A nanobody against a cyanobacterial family 19 glycoside hydrolase

The target is a glycoside hydrolase family 19 catalytic domain-containing protein from Cyanophyceae.

Target sequence: MARLERFAPHINATLTEFEINTPLRRAHFLAQLAHESGEFNYVEEIASGAAYEGRTDLGNTQPGDGRRFKGRGLIQITGYFNYRACGDALGIDLVQQPHLLSRDDLACRSAGWFWDWQQINRAADADDVEWVTYVINGGYNGFRDRVTKLAAAKAAFGLA

Starting nanobody, numbered sequentially like the target: QVQLQESGGGVVGPGGSLRLACAFSGRPLRNYIVAWFRQTPGEERDFVAAILGSGETTSYGDFVEGRFTITRDNAKNTVNLQMNFLKPEDTADYYCAATPPGVKGGGYDYWGQGTQVTVSS

Folding the sequences together gives this model.
């Protein structure tokens, strides 16, 4: 996985920073990132973000918010609420400079931040991929792919 | 199971105030975005306000014009909508709704039954 090698130092720093520090936690984390990033192909959504305009569940209530706050980073942080919360937590003005989430370090770090912010370690410790998926996705889009990727990640970390 | 219950609706004169509450049960509020919507018969729901349950970040519909304030109380697991300077146009059924933030969202999964606000002209 040459694409994963690109991010490896930043992923390792992220795993440490946000206490994603058991094989099971790591397996769940990497499976979700692989799904959200197209197997680490993308740190920025190819579409313009126009589909997110007016989405109140994302906080995109001002004209242009959908385009400004389109999916970025390995977990595809999307929407005004998530960008603002991430920026506040990391000490970076991501509302004013949303493109920074596409930088390799922040693409990884924002994924760890979201995971920690939503306390997803608790779901990962319970090995509950449905719970992990719901918290990250807000639904179950691509659920079979996430389960497949989880199985592969578990095998890679020596889990049954 | 997440459940939402609105309260605080009633009848008020123009320029008056009401405070709506959305009681949230089943899971901690901090894991959700919570929003208020309103609806008059025969019309689509209008977005009023939303708040991150885990913080202070808010968003408001344009018609609010600074008159409403959405707040949260994680200890009581409630979200409140303070409505000031009410106008007859604010007469509607008010609903709270909730969803986890999700990285891309998915619409609102949970809805209350609504509380009526009437502003008599």
């Amino acid at each position: 996985m040459a694409r994963l090698e690109r991010f490896a130092p930043h992923i390792n720093a992220t795993l440490t920073e946000f206490e994603i520090n058991t094989p099971l936690r790591r397996a769940h984390f990497l499976a979700q990132l692989a799904h959200e990033s197209g197997e680490f192909n993308y740190v920025e959504e190819i579409a313009s973000g126009a589909a997110y305009e007016g989405r109140t569940d994302l906080g995109n209530t001002q004209p242009g918010d959908g385009r400004r706050f389109k999916g970025r980073g390995l977990i595809q942080i999307t929407g005004y609420f998530n960008y603002r919360a991430c920026g506040d937590a990391l000490g970076i003005d991501l509302v004013q400079q949303p493109h920074l989430l596409s930088r390799d370090d922040l693409a990884c770090r924002s994924a760890g931040w979201f995971w920690d912010w939503q306390q997803i370690n608790r779901a990962a410790d319970a090995d509950d991929v449905e719970w992990v998926t719901y918290v990250i996705n807000g639904g179950y889009n691509g659920f079979r792919d996430r389960v497949t990727k989880l199985a592969a990640a578990k095998a890679a970390f020596g889990l049954a | 199971q997440v459940q939402l219950q609105e309260s605080g609706g009633g009848v008020v004169g123009p320029g008056g105030s009401l405070r709506l509450a959305c009681a949230f049960s089943g899971r901690p509020l901090r894991n959700y975005i919570v929003a208020w919507f309103r609806q008059t018969p025969g019309e689509e729901r209008d977005f009023v306000a939303a708040i991150l349950g885990s913080g202070e970040t808010t968003s408001y519909g344009d018609f609010v014009e600074g008159r409403f304030t959405i707040t949260r109380d994680n200890a009581k697991n409630t979200v409140n909508l303070q409505m000031n300077f009410l106008k007859p146009e604010d007469t509607a059924d008010y609903y709270c709704a909730a969803t986890p933030p999700g990285v891309k969202g998915g619409g609102y999964d949970y809805w209350g039954q609504g509380t009526q606000v009437t502003v008599s002209s």

All structures and binding effects described here are inferred by computation, and none has been observed experimentally.

The first candidate changes P to R at position 100 in CDR3, where the proline rests against target Y134. When this mutation is modeled, the complex is greatly stabilized. R100 hydrogen bonds to the side chain and backbone of target Q118 and lies against V135, while binder K104 gains a salt bridge to target E45. Arginine's reach and hydrogen bond donors, which proline lacks, probably explain the gain. This candidate becomes the reference.

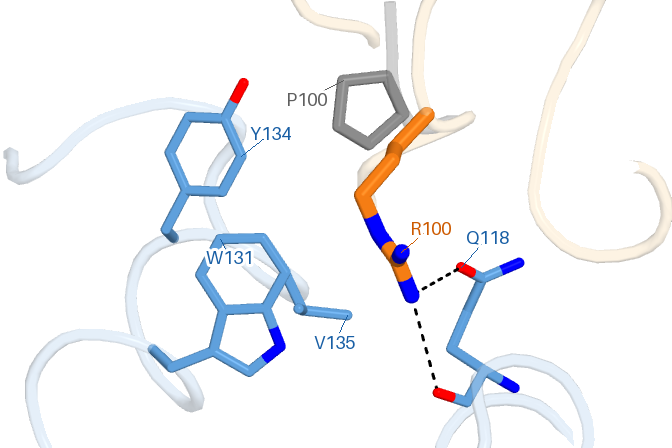
P to R at position 100 near target Q118, Y134 and V135, with the old side chain gray, the new one orange and target residues blue. Here and below, any dashes link polar atoms that lie close in one sampled model; the text follows the consensus of the predictions, so the two can differ.

Next comes R to F at position 100, replacing the arginine that bonds to target Q118. The mutation sharply weakens predicted affinity. F100 packs against target Q118, Y134 and V135 but cannot hydrogen bond, suggesting that bulk alone is not enough here. The reference keeps R100.

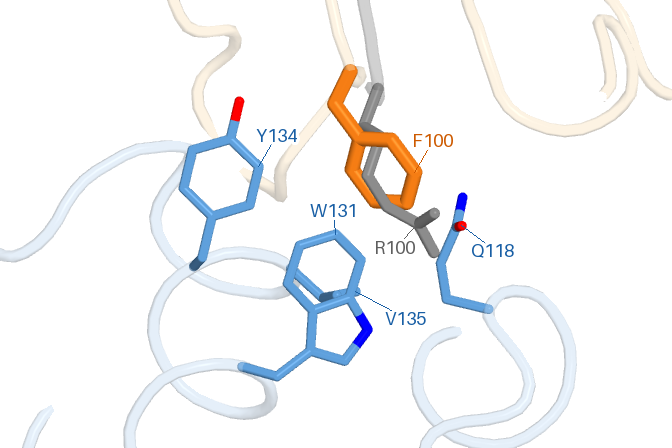
R to F at position 100, with target Q118, Y134 and V135.

K to Q at position 104 alters a CDR3 lysine that pairs with target E45 and touches T78. Its predicted effect on binding, judged against the reference, is neutral. Q104 loses the salt bridge but keeps the T78 contact and a backbone hydrogen bond to target R55, so the charge pair seems dispensable. The lysine stays.

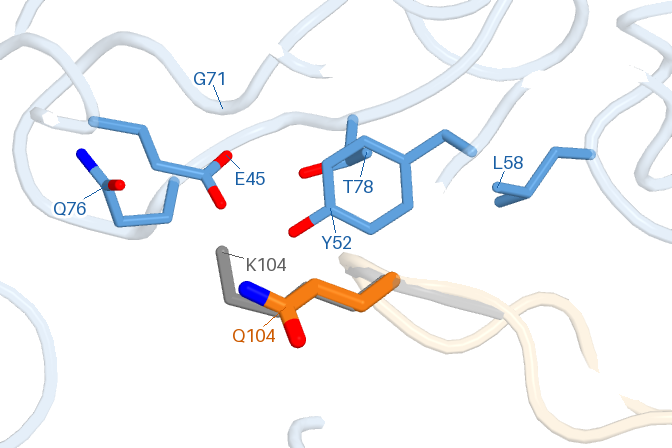
K to Q at position 104, with target E45, Q76 and T78.

A to S at position 50 changes a CDR2 residue lying against target F81. The variant is predicted to bind much worse and is dropped. S50 still touches F81, but binder S59 slips off that ring, and the link from binder R30 to target Q119 and the E45 salt bridge both disappear. A hydroxyl may be poorly accommodated against this aromatic surface.

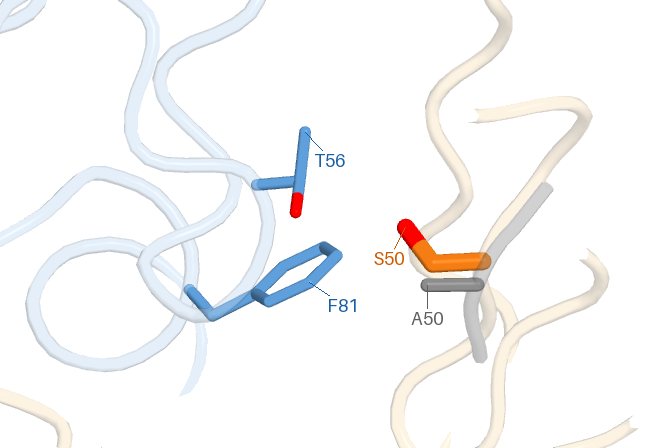
A to S at position 50, with target T56 and F81.

R to V at position 27 replaces a CDR1 arginine that only grazes target W131. In predicted binding, the variant is severely impaired, and it is set aside. V27 makes no lasting contact, and the bonds to target Q119 and E45 are lost. So faint an original contact hardly explains the drop, which may be indirect.

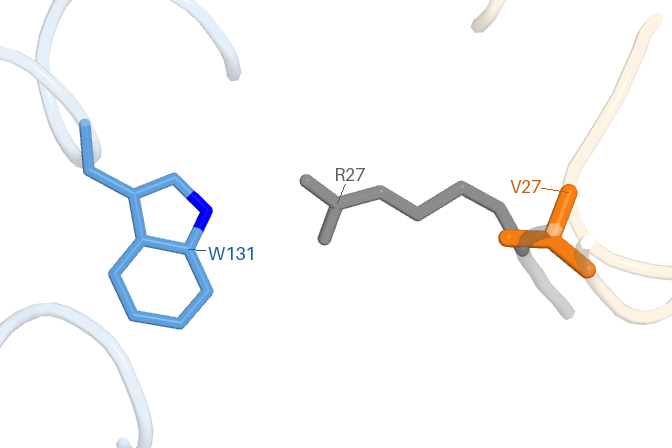
R to V at position 27, with target W131.

One candidate combines S to W at position 59, P to T at 101, V to A at 103 and G to L at 105. In the reference, S59 contacts target T61 and F81, P101 rests on W117 and Q118, V103 sits among I75, F114 and I136, and G105 skims R55 and its surroundings. Together, the mutations are a major predicted setback, and none is kept. No reliable pose emerges. Shrinking the enclosed valine or crowding the small residues could be responsible, but their effects cannot be separated.

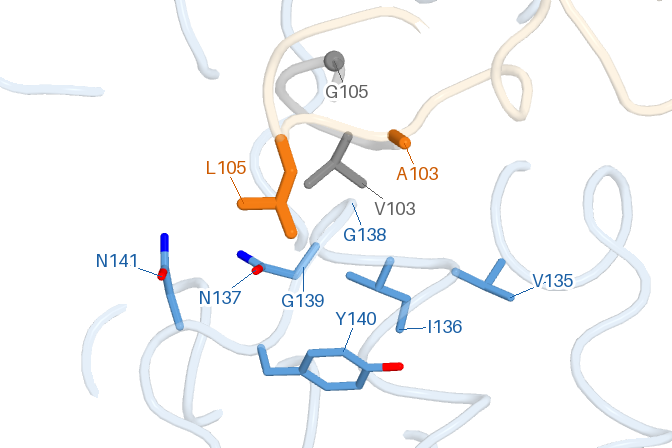
V to A at position 103 and G to L at 105, laid onto the reference pose near target I136, N137 and G138.

Another joins R to K at position 100, G to N at 102, G to S at 106 and G to H at 107. R100 bonds to target Q118, while the glycine backbones bond to target N82 (from 102) and D57 (from 106 and 107). When the set is modeled, the complex is strongly destabilized, so the reference stands. N102 and S106 preserve their backbone bonds, but K100 and H107 only brush their partners. Either loss could matter, and neither is isolated.

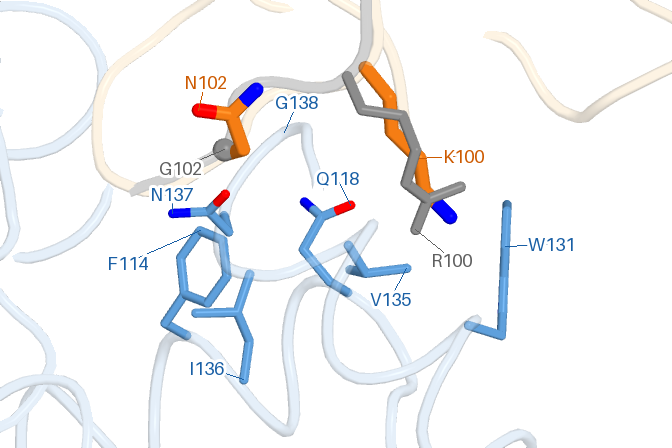
G to N at position 102 and R to K at 100, with target Q118, V135, N137 and G138.

N to S at position 31, L to G at 52, G to R at 105 and Y to H at 108 are tried together. N31 bonds to the backbone of target W117, L52 covers F81, G105 lies loosely near R55, and Y108 rests on target T56 and D57. The combination greatly weakens predicted affinity and is discarded. Its placement is too uncertain to read contacts from, though lost packing at 52 and 108 is a plausible contributor.

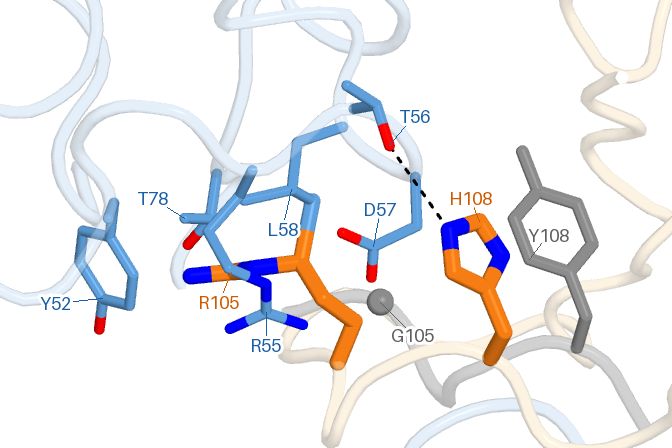
G to R at position 105 and Y to H at 108, with target R55, T56 and D57.

The following candidate carries R to E at position 100, G to A at 105, G to N at 107 and Y to S at 110. R100 and G107 bond to target Q118 and D57 respectively, while G105 is loosely near R55 and Y110 grazes Y134. The predicted effect is a large reduction in binding, leaving the reference in place. E100 bonds to target Y134 instead, A105 and N107 make only faint contact, and S110 makes none that lasts. Backbone bonds to target N82 and T78 also go, suggesting that CDR3 is seated less well.

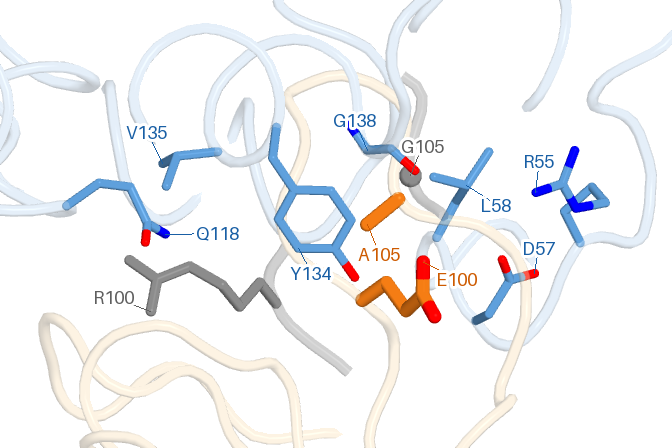
R to E at position 100 and G to A at 105, with target R55, D57, Q118 and Y134.

L to S at position 52 changes the CDR2 leucine on target F81. This variant is expected to bind far worse and is not kept. S52 still reaches F81, but binder S59 leaves the ring and binder S54 loses its hydrogen bond to target W117. A small polar residue probably covers this hydrophobic patch poorly.

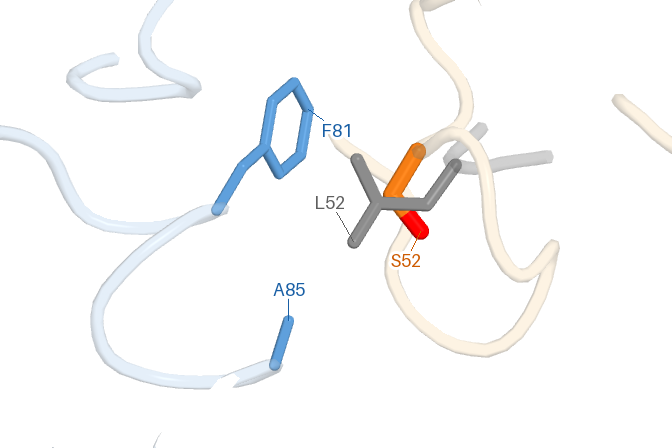
L to S at position 52, with target F81 and A85.

T to L at position 57 comes with R to N at 100, P to K at 101 and Y to E at 108. The original residues contact, in order, target Y80, F81 and R84; Q118 and V135; W117 and Q118; and T56 and D57. Predicted binding is badly impaired, and the set is rejected. There is no dependable pose and no single culprit, although E108 would bring a negative charge toward target D57.

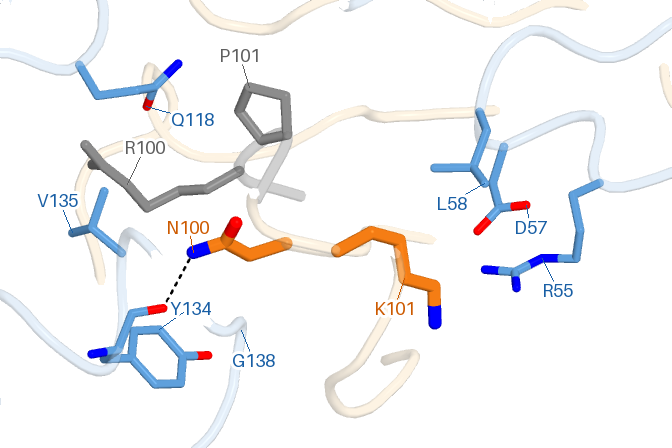
R to N at position 100 and P to K at 101, with target Q118, Y134 and V135.

S to G at position 59 removes a CDR2 side chain that bonds to target T61 and touches F81. Introduced into the reference, it is a predicted setback and is not retained. G59 has only glancing contact with either residue, and the bond from binder S54 to target W117 is lost. The serine hydroxyl likely helps fasten this edge of the interface.

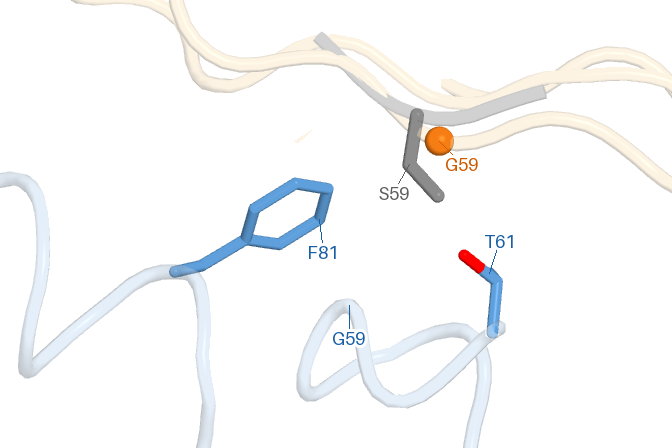
S to G at position 59, with target G59, T61 and F81.

P to L at position 28 changes a CDR1 residue with no lasting target contact. When it is modeled, the complex is heavily destabilized, so the proline stays. L28 makes no steady contact either, but binder L52 and S54 lose their hold on target F81 and W117, and binder E56 approaches the like-charged target D88. The proline may maintain a loop shape on which CDR2 depends.

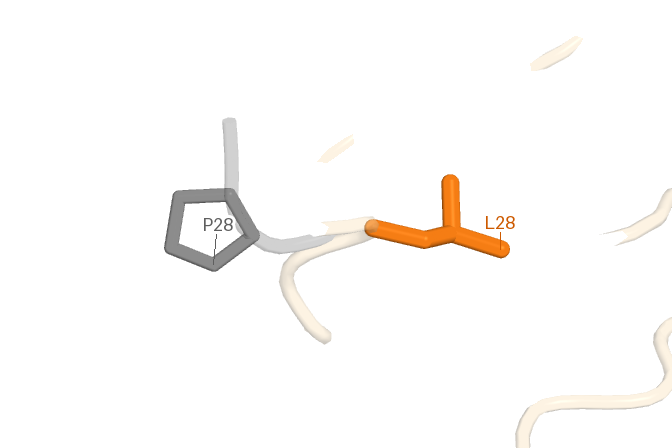
P to L at position 28, with the earlier binder laid onto the new pose and no target residue close enough to draw.

R to E at position 100 is then tested alone, reversing the charge of the residue that contacts target Q118 and V135. It weakens predicted affinity substantially and is dropped. E100 finds no steady partner. Glutamate is shorter and cannot donate hydrogen bonds as arginine does, which probably accounts for the loss.

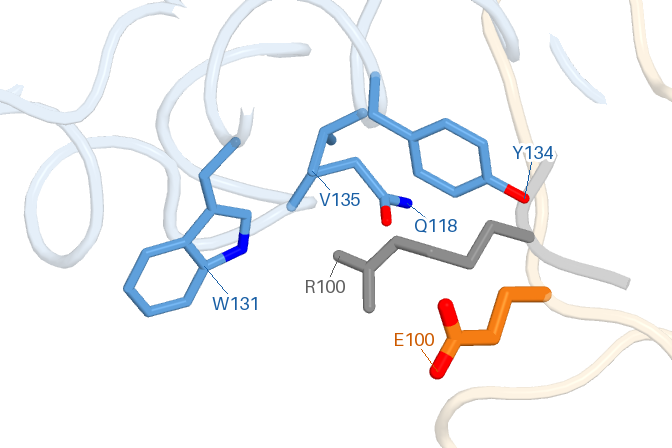
R to E at position 100, with target Q118, W131 and V135.

L to I at position 52 reshapes the side chain on target F81. Its predicted effect is roughly neutral, and the reference keeps leucine. I52 packs against both F81 and W117, while nearby contacts are traded. Alongside the serine result, this suggests that hydrophobic bulk matters more here than exact branching.

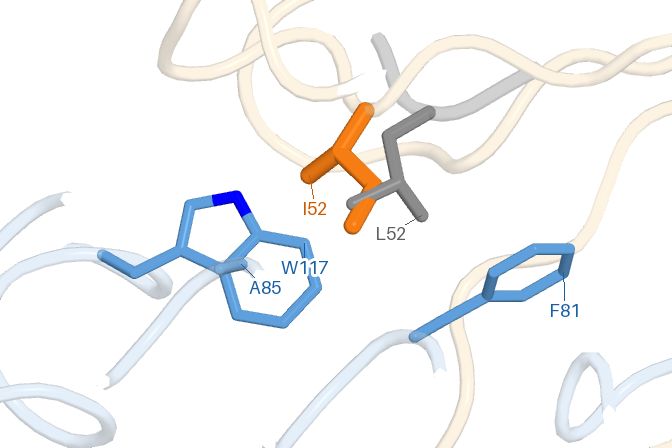
L to I at position 52, with target F81, A85 and W117.

T to I at position 57 alters the CDR2 threonine resting on target Y80, F81 and R84. The variant is predicted to bind better. I57 keeps F81 and R84 and exchanges Y80 for A85. Replacing the hydroxyl with hydrocarbon while retaining the branched shape likely suits this largely nonpolar surface. This candidate becomes the reference.

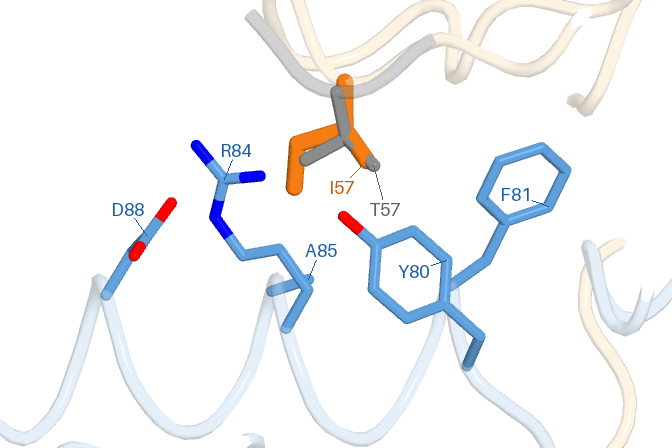
T to I at position 57, with target Y80, F81, R84 and A85.

I to N at position 33 changes a CDR1 residue packed against target F81. In predicted binding, the variant is strongly impaired, and it is not carried forward. N33 only skims F81 and W117, and binder L52 loses contact with W117. A polar amide seems to loosen the hydrophobic cluster around these rings.

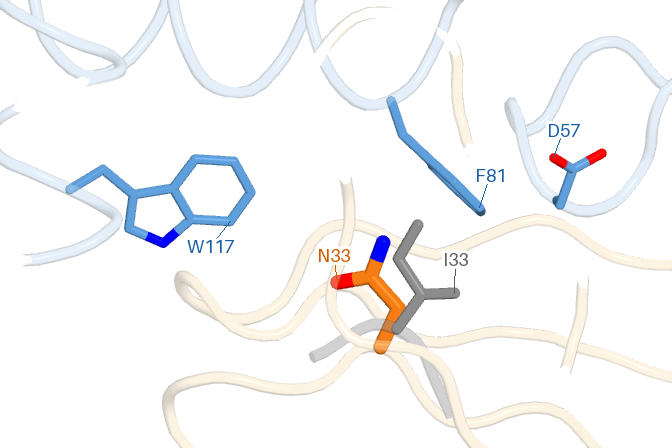
I to N at position 33, with target F81 and W117.

A CDR3 candidate combines P to M at position 101, G to T at 102, K to R at 104 and G to R at 106. In the reference, P101 rests on target W117 and Q118 and K104 on Q76, while G102 lightly touches the surface around N82 and V135 and G106 grazes R55 and D57. Together, the mutations are a predicted improvement. M101 stays on W117, and T102 packs against V135 and G138 with a backbone bond to N82. R104 forms a salt bridge with target E36, while R106 lies on Y134 and bonds to G138 and, through its backbone, D57. The larger side chains probably fill unused space, but none can be credited alone. All are kept.

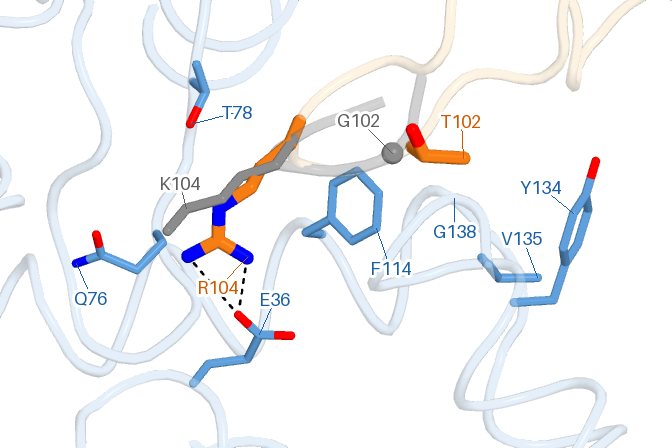
K to R at position 104 and G to T at 102, with target E36, Q76, V135 and G138.

The best design overall carries I57, R100, M101, T102, R104 and R106. It has a confidently modeled interface and is predicted to bind far better than the starting nanobody.

Final sequence: QVQLQESGGGVVGPGGSLRLACAFSGRPLRNYIVAWFRQTPGEERDFVAAILGSGEITSYGDFVEGRFTITRDNAKNTVNLQMNFLKPEDTADYYCAATRMTVRGRGYDYWGQGTQVTVSS

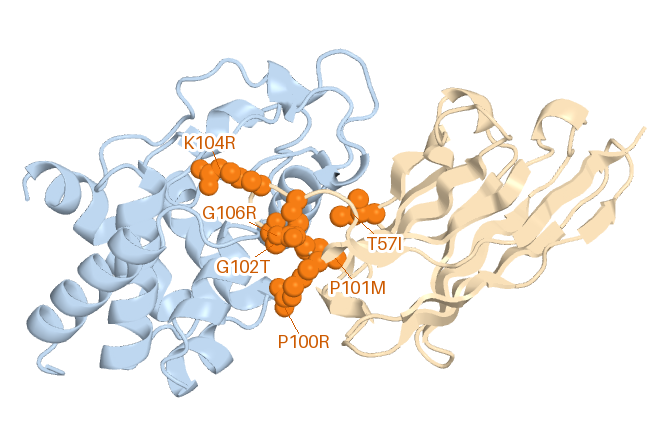
The final complex, with the target pale blue, the binder pale orange and the side chains that differ from the start shown as orange spheres.

For this target, the predictions favor nonpolar cover around its F81 and W117: isoleucine at binder position 33, alanine at 50, leucine or isoleucine at 52 and isoleucine at 57, with S59 bonding to target T61 at the edge. In CDR3, they favor arginine at 100 to reach target Q118, and M101, T102, R104 and R106 as a group. Binder V103, nestled among target I75, F114 and I136, and Y108, on target T56 and D57, also carry the modeled interface, though neither is mutated alone.

The predictions argue against polar substitutions at 33, 50 and 52, glycine at 59, and phenylalanine or glutamate at 100. They also favor leaving binder R27 and P28 intact, even though these residues have little or no direct contact with the target.